A binder at this site must cover exposed hydrophobic side chains on helices while accommodating the acidic residues and loop backbone around them. The target is a zinc finger SWIM domain-containing protein 7 homolog (isoform X1) from Oppia nitens, and the binder is a nanobody.

Target sequence: MTSNCVQQLLEVLIEKIVKNDNKIADEVMENLVALFDTEMIEALELLDSDNVSKIVSNNNCRHIYQVESGEKSKTRPGRYFCLIDANYCSCDHFRKSLSDDSVLFCKHLIACKLSIAINSFKTITKTNEEMNDLWTKHILI

Starting nanobody: QVQLVETGGGLVQPGGSLRLSCTASGFRLHWLRTTWYRQAPGKQRELVAVIRGLSGDTNYTDSVRGRFTISRDNTKNMVYLQMNSLKPEDTAVYYCNVLNTNSWGQGTQVTVSS

Computed backbone of the complex, before any changes:
């Protein structure tokens, strides 16, 4: 399945969730698992752990999504930043998939898209200066 | 289209037991976490017990640990809260909720009194 087909199918599934009162019907879930396999399983665990946050600027003009990811029995979790409209994630898995042309959606990006569709994410407000620091450190490098 | 229904509440003496049930229509409970909350009159809704979606890992608030057990029957699409050694301070309306949904059911009343 080509990357464009995978993105189109995900968009259809997301629309079904939104139109179903932000609930994931059984058919939609089975299709998501069939499409993403292991990455979907890991994305569901990120959702279960409340690890997706929407970071908004205090003037409400900018936002970015943060995903904290790590094992329960491991060291400090990593922080990854997603631009939903650009289908971008700052993680190594996403960057590696671009060069290999093999994986377009990491668990972080899937988790962000699902958290938006089911309306389940924390909101964190930051100053414009803090937002500039995040952007420079994690997106523009 | 998605509904969560709590049942199994009632009046019970201190030291008694009850089993609450949470069921859903339109989706499977094992995909996402299910949380039992309770709300006593005049108090904020508080977390009681959690069962995570795929892993099935459980956790409890300290006041119920060792007395309450959350479990799931995927065949019946049900989540249970087995409540043992009930105390008057457990008196509340109990609600189940799936991963931060915006809708709450009617809940089920648990009353522990002598």
């Amino acid at each position: 399945m080509t990357s464009n087909c995978v993105q189109q199918l995900l968009e259809v599934l997301i629309e079904k969730i939104v139109k179903n009162d932000n609930k994931i019907a059984d058919e939609v879930m089975e299709n998501l698992v069939a499409l993403f396999d292991t990455e979907m399983i890991e994305a569901l665990e990120l959702l279960d752990s409340d690890n997706v946050s929407k970071i908004v600027s205090n003037n409400n003009c900018r936002h970015i999504y943060q995903v904290e990811s790590g094992e329960k029995s491991k060291t400090r979790p990593g922080r990854y930043f997603c631009l939903i409209d650009a289908n971008y994630c700052s993680c190594d898995h996403f960057r590696k998939s671009l060069s290999d042309d093999s994986v377009l959606f990491c668990k972080h990006l899937i988790a962000c898209k699902l958290s938006i569709a089911i309306n389940s994410f924390k909101t964190i407000t930051k100053t414009n200066e803090e937002m500039n620091d995040l952007w420079t450190k994690h997106i523009l490098i | 289209q998605v509904q969560l229904v709590e049942t199994g509440g009632g009046l019970v003496q201190p030291g008694g037991s009850l089993r609450l049930s949470c069921t859903a229509s339109g989706f499977r409970l094992h995909w996402l976490r299910t949380t039992w909350y309770r709300q006593a009159p005049g108090k904020q809704r508080e977390l009681v017990a959690v069962i995570r979606g795929l892993s099935g890992d459980t956790n409890y608030t300290d006041s119920v640990r060792g007395r309450f057990t959350i479990s799931r029957d995927n065949t019946k699409n049900m989540v249970y809260l087995q409540m043992n050694s009930l105390k008057p301070e457990d008196t509340a309306v109990y609600y189940c909720n799936v991963l931060n949904t915006n809708s709450w059911g009617q809940g089920t009343q648990v009353t522990v009194s002598s």

Numbering runs sequentially along each chain, without an antibody scheme. All structures and effects of sequence changes are computed, and none is measured. Each variant is built on the best design so far, called the baseline.

The first variant puts arginine in place of Phe27, a CDR1 residue that grazes the target's Ile24 and Asp26. The binder is predicted to bind far worse, and no reliable complex emerges. Such light contact hardly explains the loss, though the ring may help shape the loop.

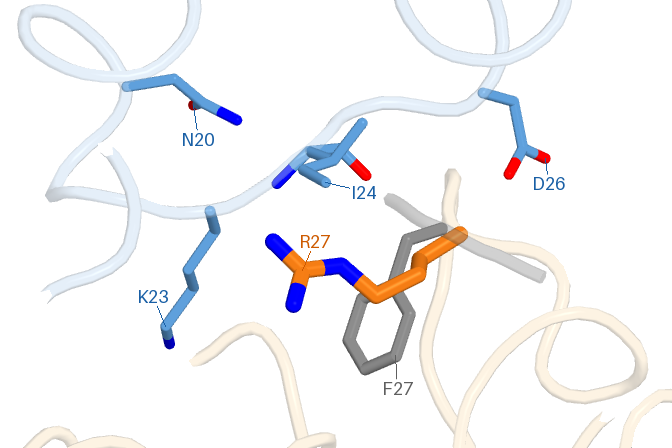
Arginine (orange) in place of Phe27 (gray), with target Lys23, Ile24 and Asp26 (blue). The close-ups each come from a single predicted structure, whose polar contacts are dashed; the text goes by what most predictions agree on, which may be fewer bonds.

Isoleucine in place of Asp57 changes a CDR2 position with no persistent target contact. The swap is a predicted improvement and joins the baseline. Isoleucine makes no stable contact either, so the interface offers no direct explanation.

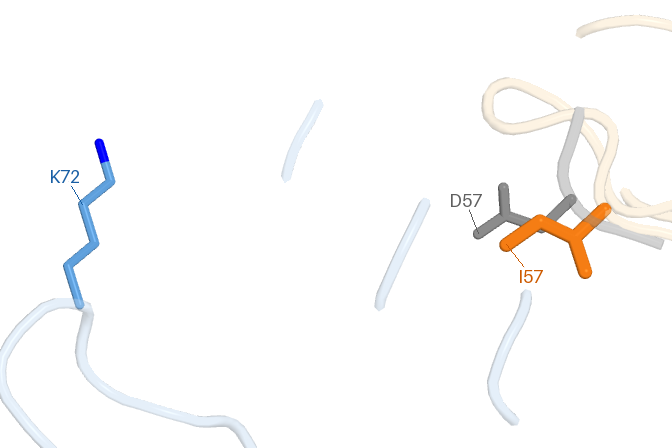
Isoleucine in place of Asp57, with target Lys72.

The next variant has isoleucine in place of Leu54, which rests on target Ile41 and Leu44 from CDR2, and lysine in place of Leu99, which rests on target Leu47 from CDR3. The computed verdict is beneficial, and both are kept. Ile54 additionally reaches Glu45. Lys99 still lies against Leu47, and adds a salt bridge to Asp50 and hydrogen bonds to Ser120 and the Leu47 backbone. Elsewhere, binder Phe27 meets Met29, Leu32 meets Leu47, and Arg52 pairs with Glu45. Lysine's long, charge-tipped chain suits this mixed surface, but neither swap can be credited alone.

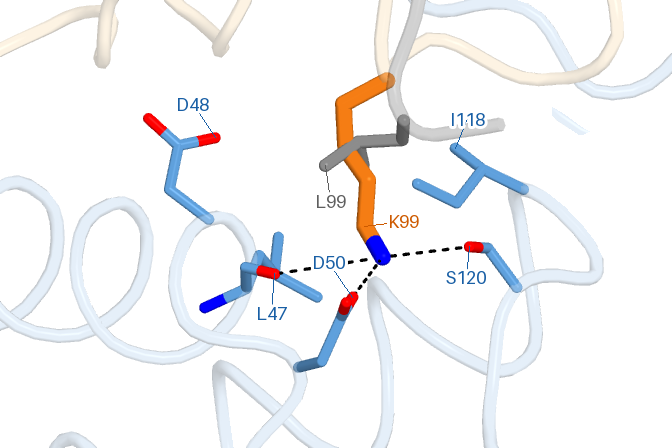
Lysine in place of Leu99, with target Leu47, Asp50 and Ser120.

Serine in place of Asn102 alters a CDR3 residue with no lasting target contact. The variant roughly matches the baseline in predicted binding and is not kept. Serine also stays clear of the target, and a new backbone hydrogen bond from binder Gly26 to target Asp26 brings no evident gain.

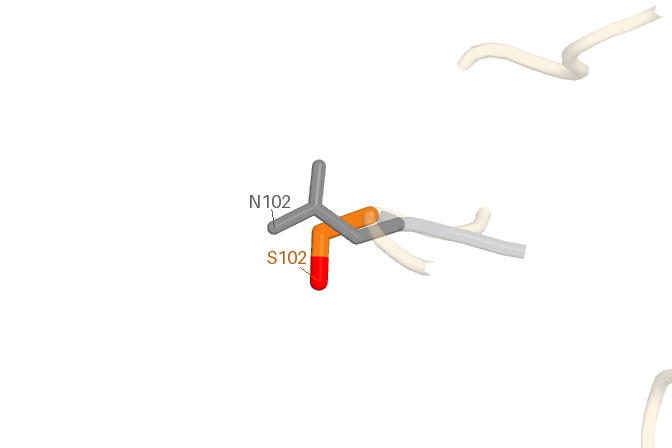
Serine in place of Asn102, with no target residue close enough to draw.

Glycine in place of Trp31 removes a CDR1 ring that lies on target Met29 and Val33. This seems to hurt modelled binding severely, leaving no dependable pose. The indole probably covers a hydrophobic patch that glycine cannot fill.

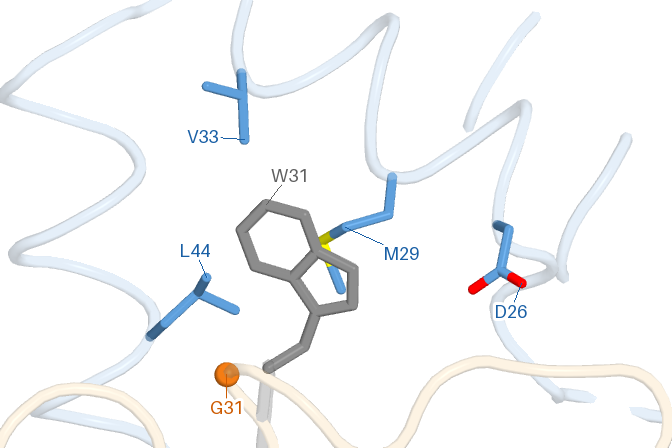
Glycine in place of Trp31, overlaid on the baseline pose, with target Met29, Val33 and Leu44.

Leucine in place of Gly53 comes with lysine in place of Thr101. The glycine, in CDR2, hydrogen-bonds through its backbone to target Asp48, and the threonine, in CDR3, touches target Lys23. Predicted binding is far worse, with no credible docking. Crowding near Asp48 or repulsion from Lys23 could each be responsible.

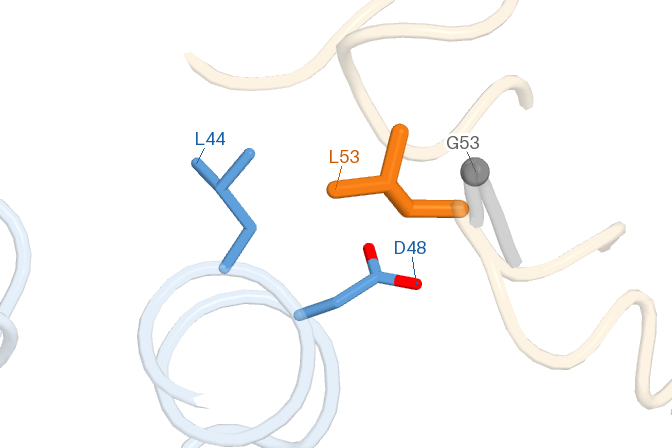
Leucine in place of Gly53, with target Leu44 and Asp48.

Isoleucine in place of Leu29 changes a CDR1 residue that makes no consistent target contact. The prediction is a setback, and the baseline stands. Ile29 also stays off the target. Binder Gly26 and Ser103 gain hydrogen bonds to Asp26 and Lys23, respectively, but Phe27 loses target Met29, suggesting a shift in the loop.

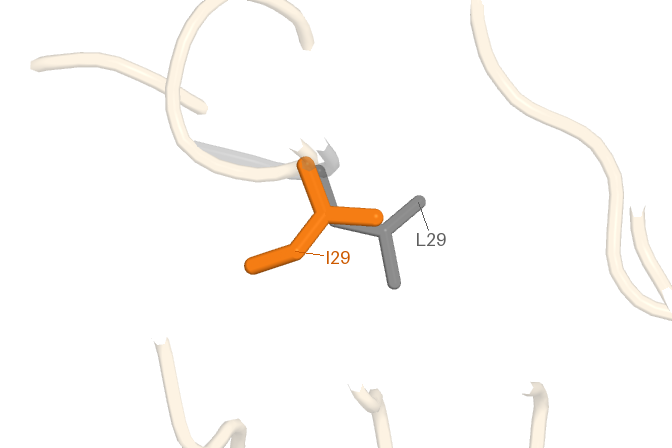
Isoleucine in place of Leu29, with no target residue within drawing range.

Another variant carries leucine in place of Arg28 in CDR1 and tyrosine in place of Ser55 in CDR2. The original backbones hydrogen-bond to target Asp26 and Glu45, respectively. The computed verdict is strongly detrimental, and the complex becomes uncertain. Lost positive charge near an acid or added bulk at position 55 may contribute, but the two cannot be separated.

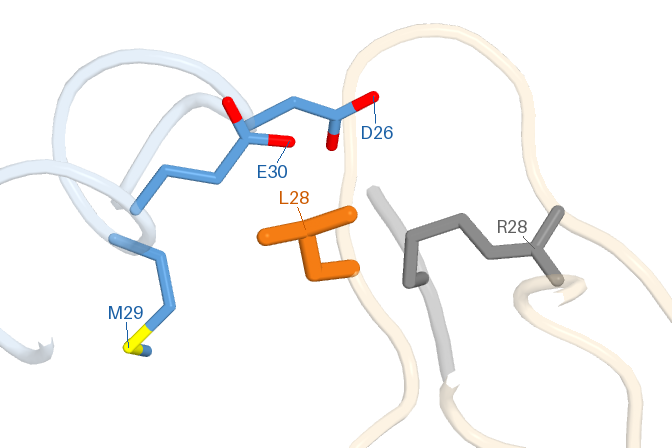
Leucine in place of Arg28, with target Asp26, Met29 and Glu30.

Serine in place of Lys99 shortens the side chain that engages target Leu47, Asp50 and Ser120. The variant falls far below the baseline in predicted binding. Ser99 makes only a backbone hydrogen bond to Ser120, and binder Phe27, Arg52 and Asn100 lose contacts too. The position appears to need reach, and probably benefits from charge.

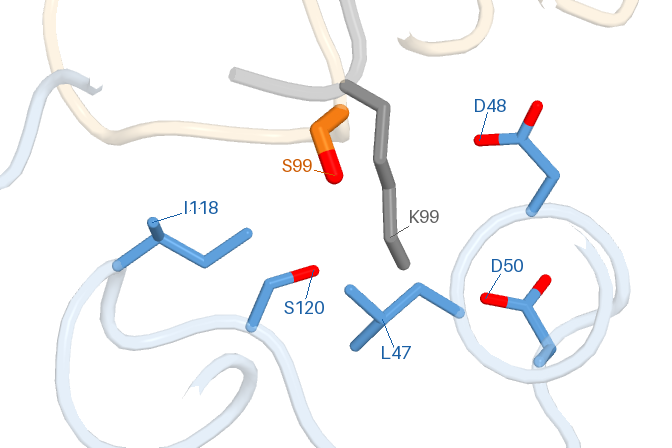
Serine in place of Lys99, with target Leu47, Asp50 and Ser120.

Isoleucine in place of Asn100 changes a CDR3 residue that sits against target Lys23 and Ile24 and hydrogen-bonds to the Ile24 backbone. Modelled binding suffers badly, and no pose is trustworthy. A hydrocarbon side chain cannot reproduce the amide's hydrogen bonding, which may explain the loss.

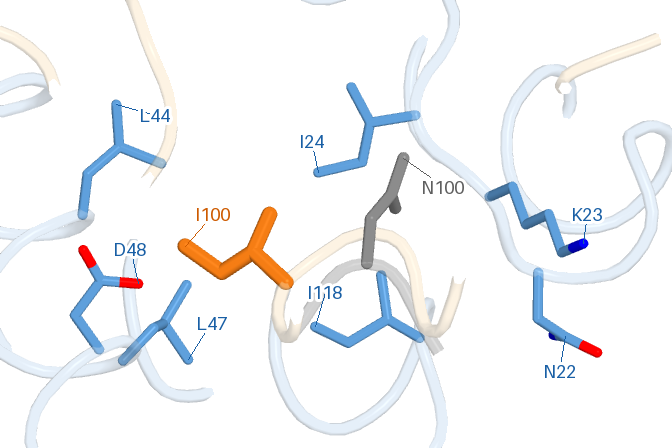
Isoleucine in place of Asn100, with target Lys23, Ile24 and Ile118.

Histidine in place of both Arg28 and Arg33 alters CDR1 twice. Arg28 bonds through its backbone to target Asp26, while Arg33 grips target Asp48 and forms a salt bridge with Asp50. The binder is expected to bind far worse. The histidines keep and add hydrogen bonds to Asp26 and Asp48, but the salt bridge disappears, and binder Phe27 and Leu32 leave Met29 and Leu44. Shorter, mostly neutral histidine plausibly complements these acids less well, although neither swap is isolated.

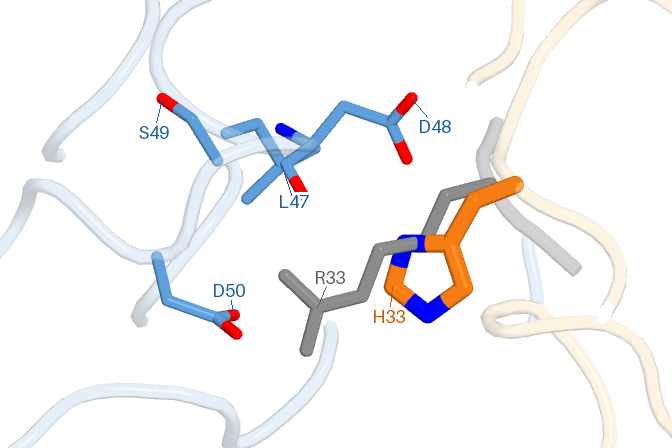
Histidine in place of Arg33, with target Asp48, Ser49 and Asp50.

Arginine in place of Asn100 revisits the contact with target Lys23 and Ile24. It is likely a major setback for predicted binding, with no settled pose. Since both arginine and isoleucine fare poorly, asparagine's compact size and hydrogen-bond geometry probably matter more than polarity alone.

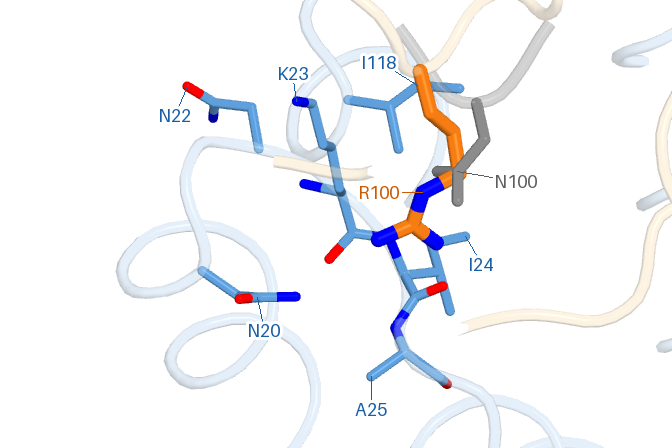
Arginine in place of Asn100, overlaid on the baseline pose, with target Asn22, Lys23 and Ile24.

Isoleucine in place of the noncontacting Leu29 returns, now with glycine in place of Thr101, which touches target Lys23. The computed verdict is beneficial, and both enter the baseline. Gly101 forms a backbone-to-backbone hydrogen bond with target Asn22, while Ile29 still makes no contact. Binder Gly26 and Phe27 gain backbone bonds to Asp26, and Lys99 meets Asp48, although its bond to the Leu47 backbone and the Arg52 salt bridge are lost. Because Ile29 alone is unfavorable, glycine is the likelier source of the gain, perhaps by letting the backbones approach.

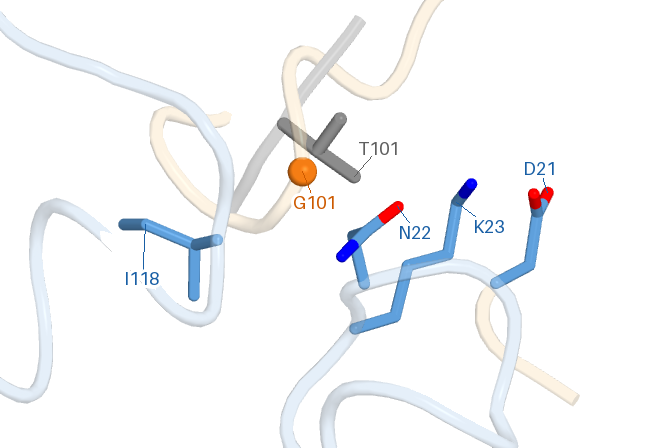
Glycine in place of Thr101, with target Asp21, Asn22 and Lys23.

Glutamine in place of Leu32, which lies on target Leu44 and Leu47 from CDR1, accompanies lysine in place of Asn100, the partner of target Lys23 and Ile24. The variant greatly underperforms the baseline in prediction and has no convincing pose. Either polarity on the leucine patch or a long cation at position 100 could account for this.

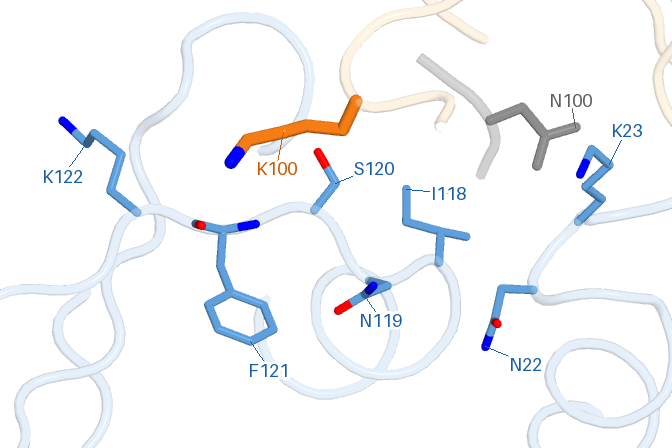
Lysine in place of Asn100, overlaid on the baseline pose, with target Asn22, Lys23 and Ile118.

Isoleucine in place of Arg33 is paired with glutamate in place of Asn100, changing the residues that hold target Asp48 and Asp50, and Lys23 and Ile24, respectively. This seems very damaging to modelled binding, and the pose is unresolved. Isoleucine cannot form the salt bridge and glutamate lacks asparagine's side-chain donor, so either may be at fault.

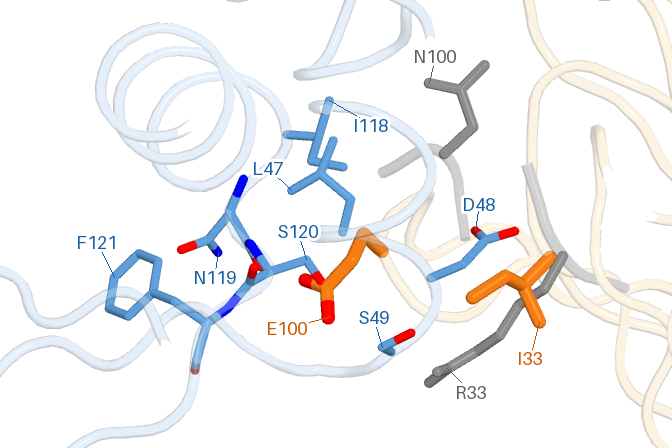
Isoleucine in place of Arg33 and glutamate in place of Asn100, overlaid on the baseline pose, with target Leu47, Asp48 and Ile118.

Proline in place of Gly53 alters the backbone that hydrogen-bonds to target Asp48. The binder is predicted to bind far worse. Pro53 touches Asp48 without that bond, and binder Phe27 loses its hold on Ile24, Asp26 and Met29, despite new polar contacts from Arg52 and Lys99. Proline's rigidity and missing amide hydrogen are likely causes.

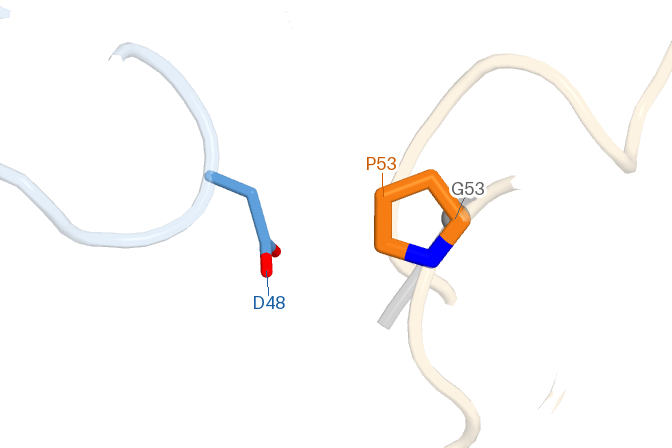
Proline in place of Gly53, with target Asp48.

The best design carries the swaps to Ile29, Ile54, Ile57, Lys99 and Gly101. Its modelled interface is confident, and its predicted binding is far better than at the start.

Final nanobody: QVQLVETGGGLVQPGGSLRLSCTASGFRIHWLRTTWYRQAPGKQRELVAVIRGISGITNYTDSVRGRFTISRDNTKNMVYLQMNSLKPEDTAVYYCNVKNGNSWGQGTQVTVSS

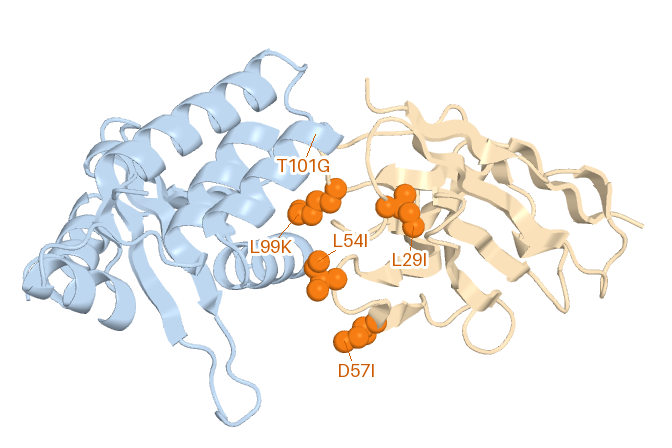
The final complex, with the target pale blue, the binder pale orange and the changed side chains as orange spheres.

The predictions favor hydrophobic cover from binder Phe27, Trp31, Leu32 and Ile54 over target Ile24, Met29, Val33, Ile41, Leu44 and Leu47. They favor long cations at binder positions 33 and 99 beside target Asp48 and Asp50, and, less certainly, Arg28 near Asp26. Where backbones come close, they favor small residues: binder Gly53 at Asp48, Asn100 at Ile24 and Gly101 at Asn22. Ile57 is also preferred, for reasons the contacts do not reveal. Changes to avoid include removing the aromatic rings, shortening the cations, placing proline or possibly other bulk at position 53, and exchanging Asn100 for a hydrophobic or long charged side chain.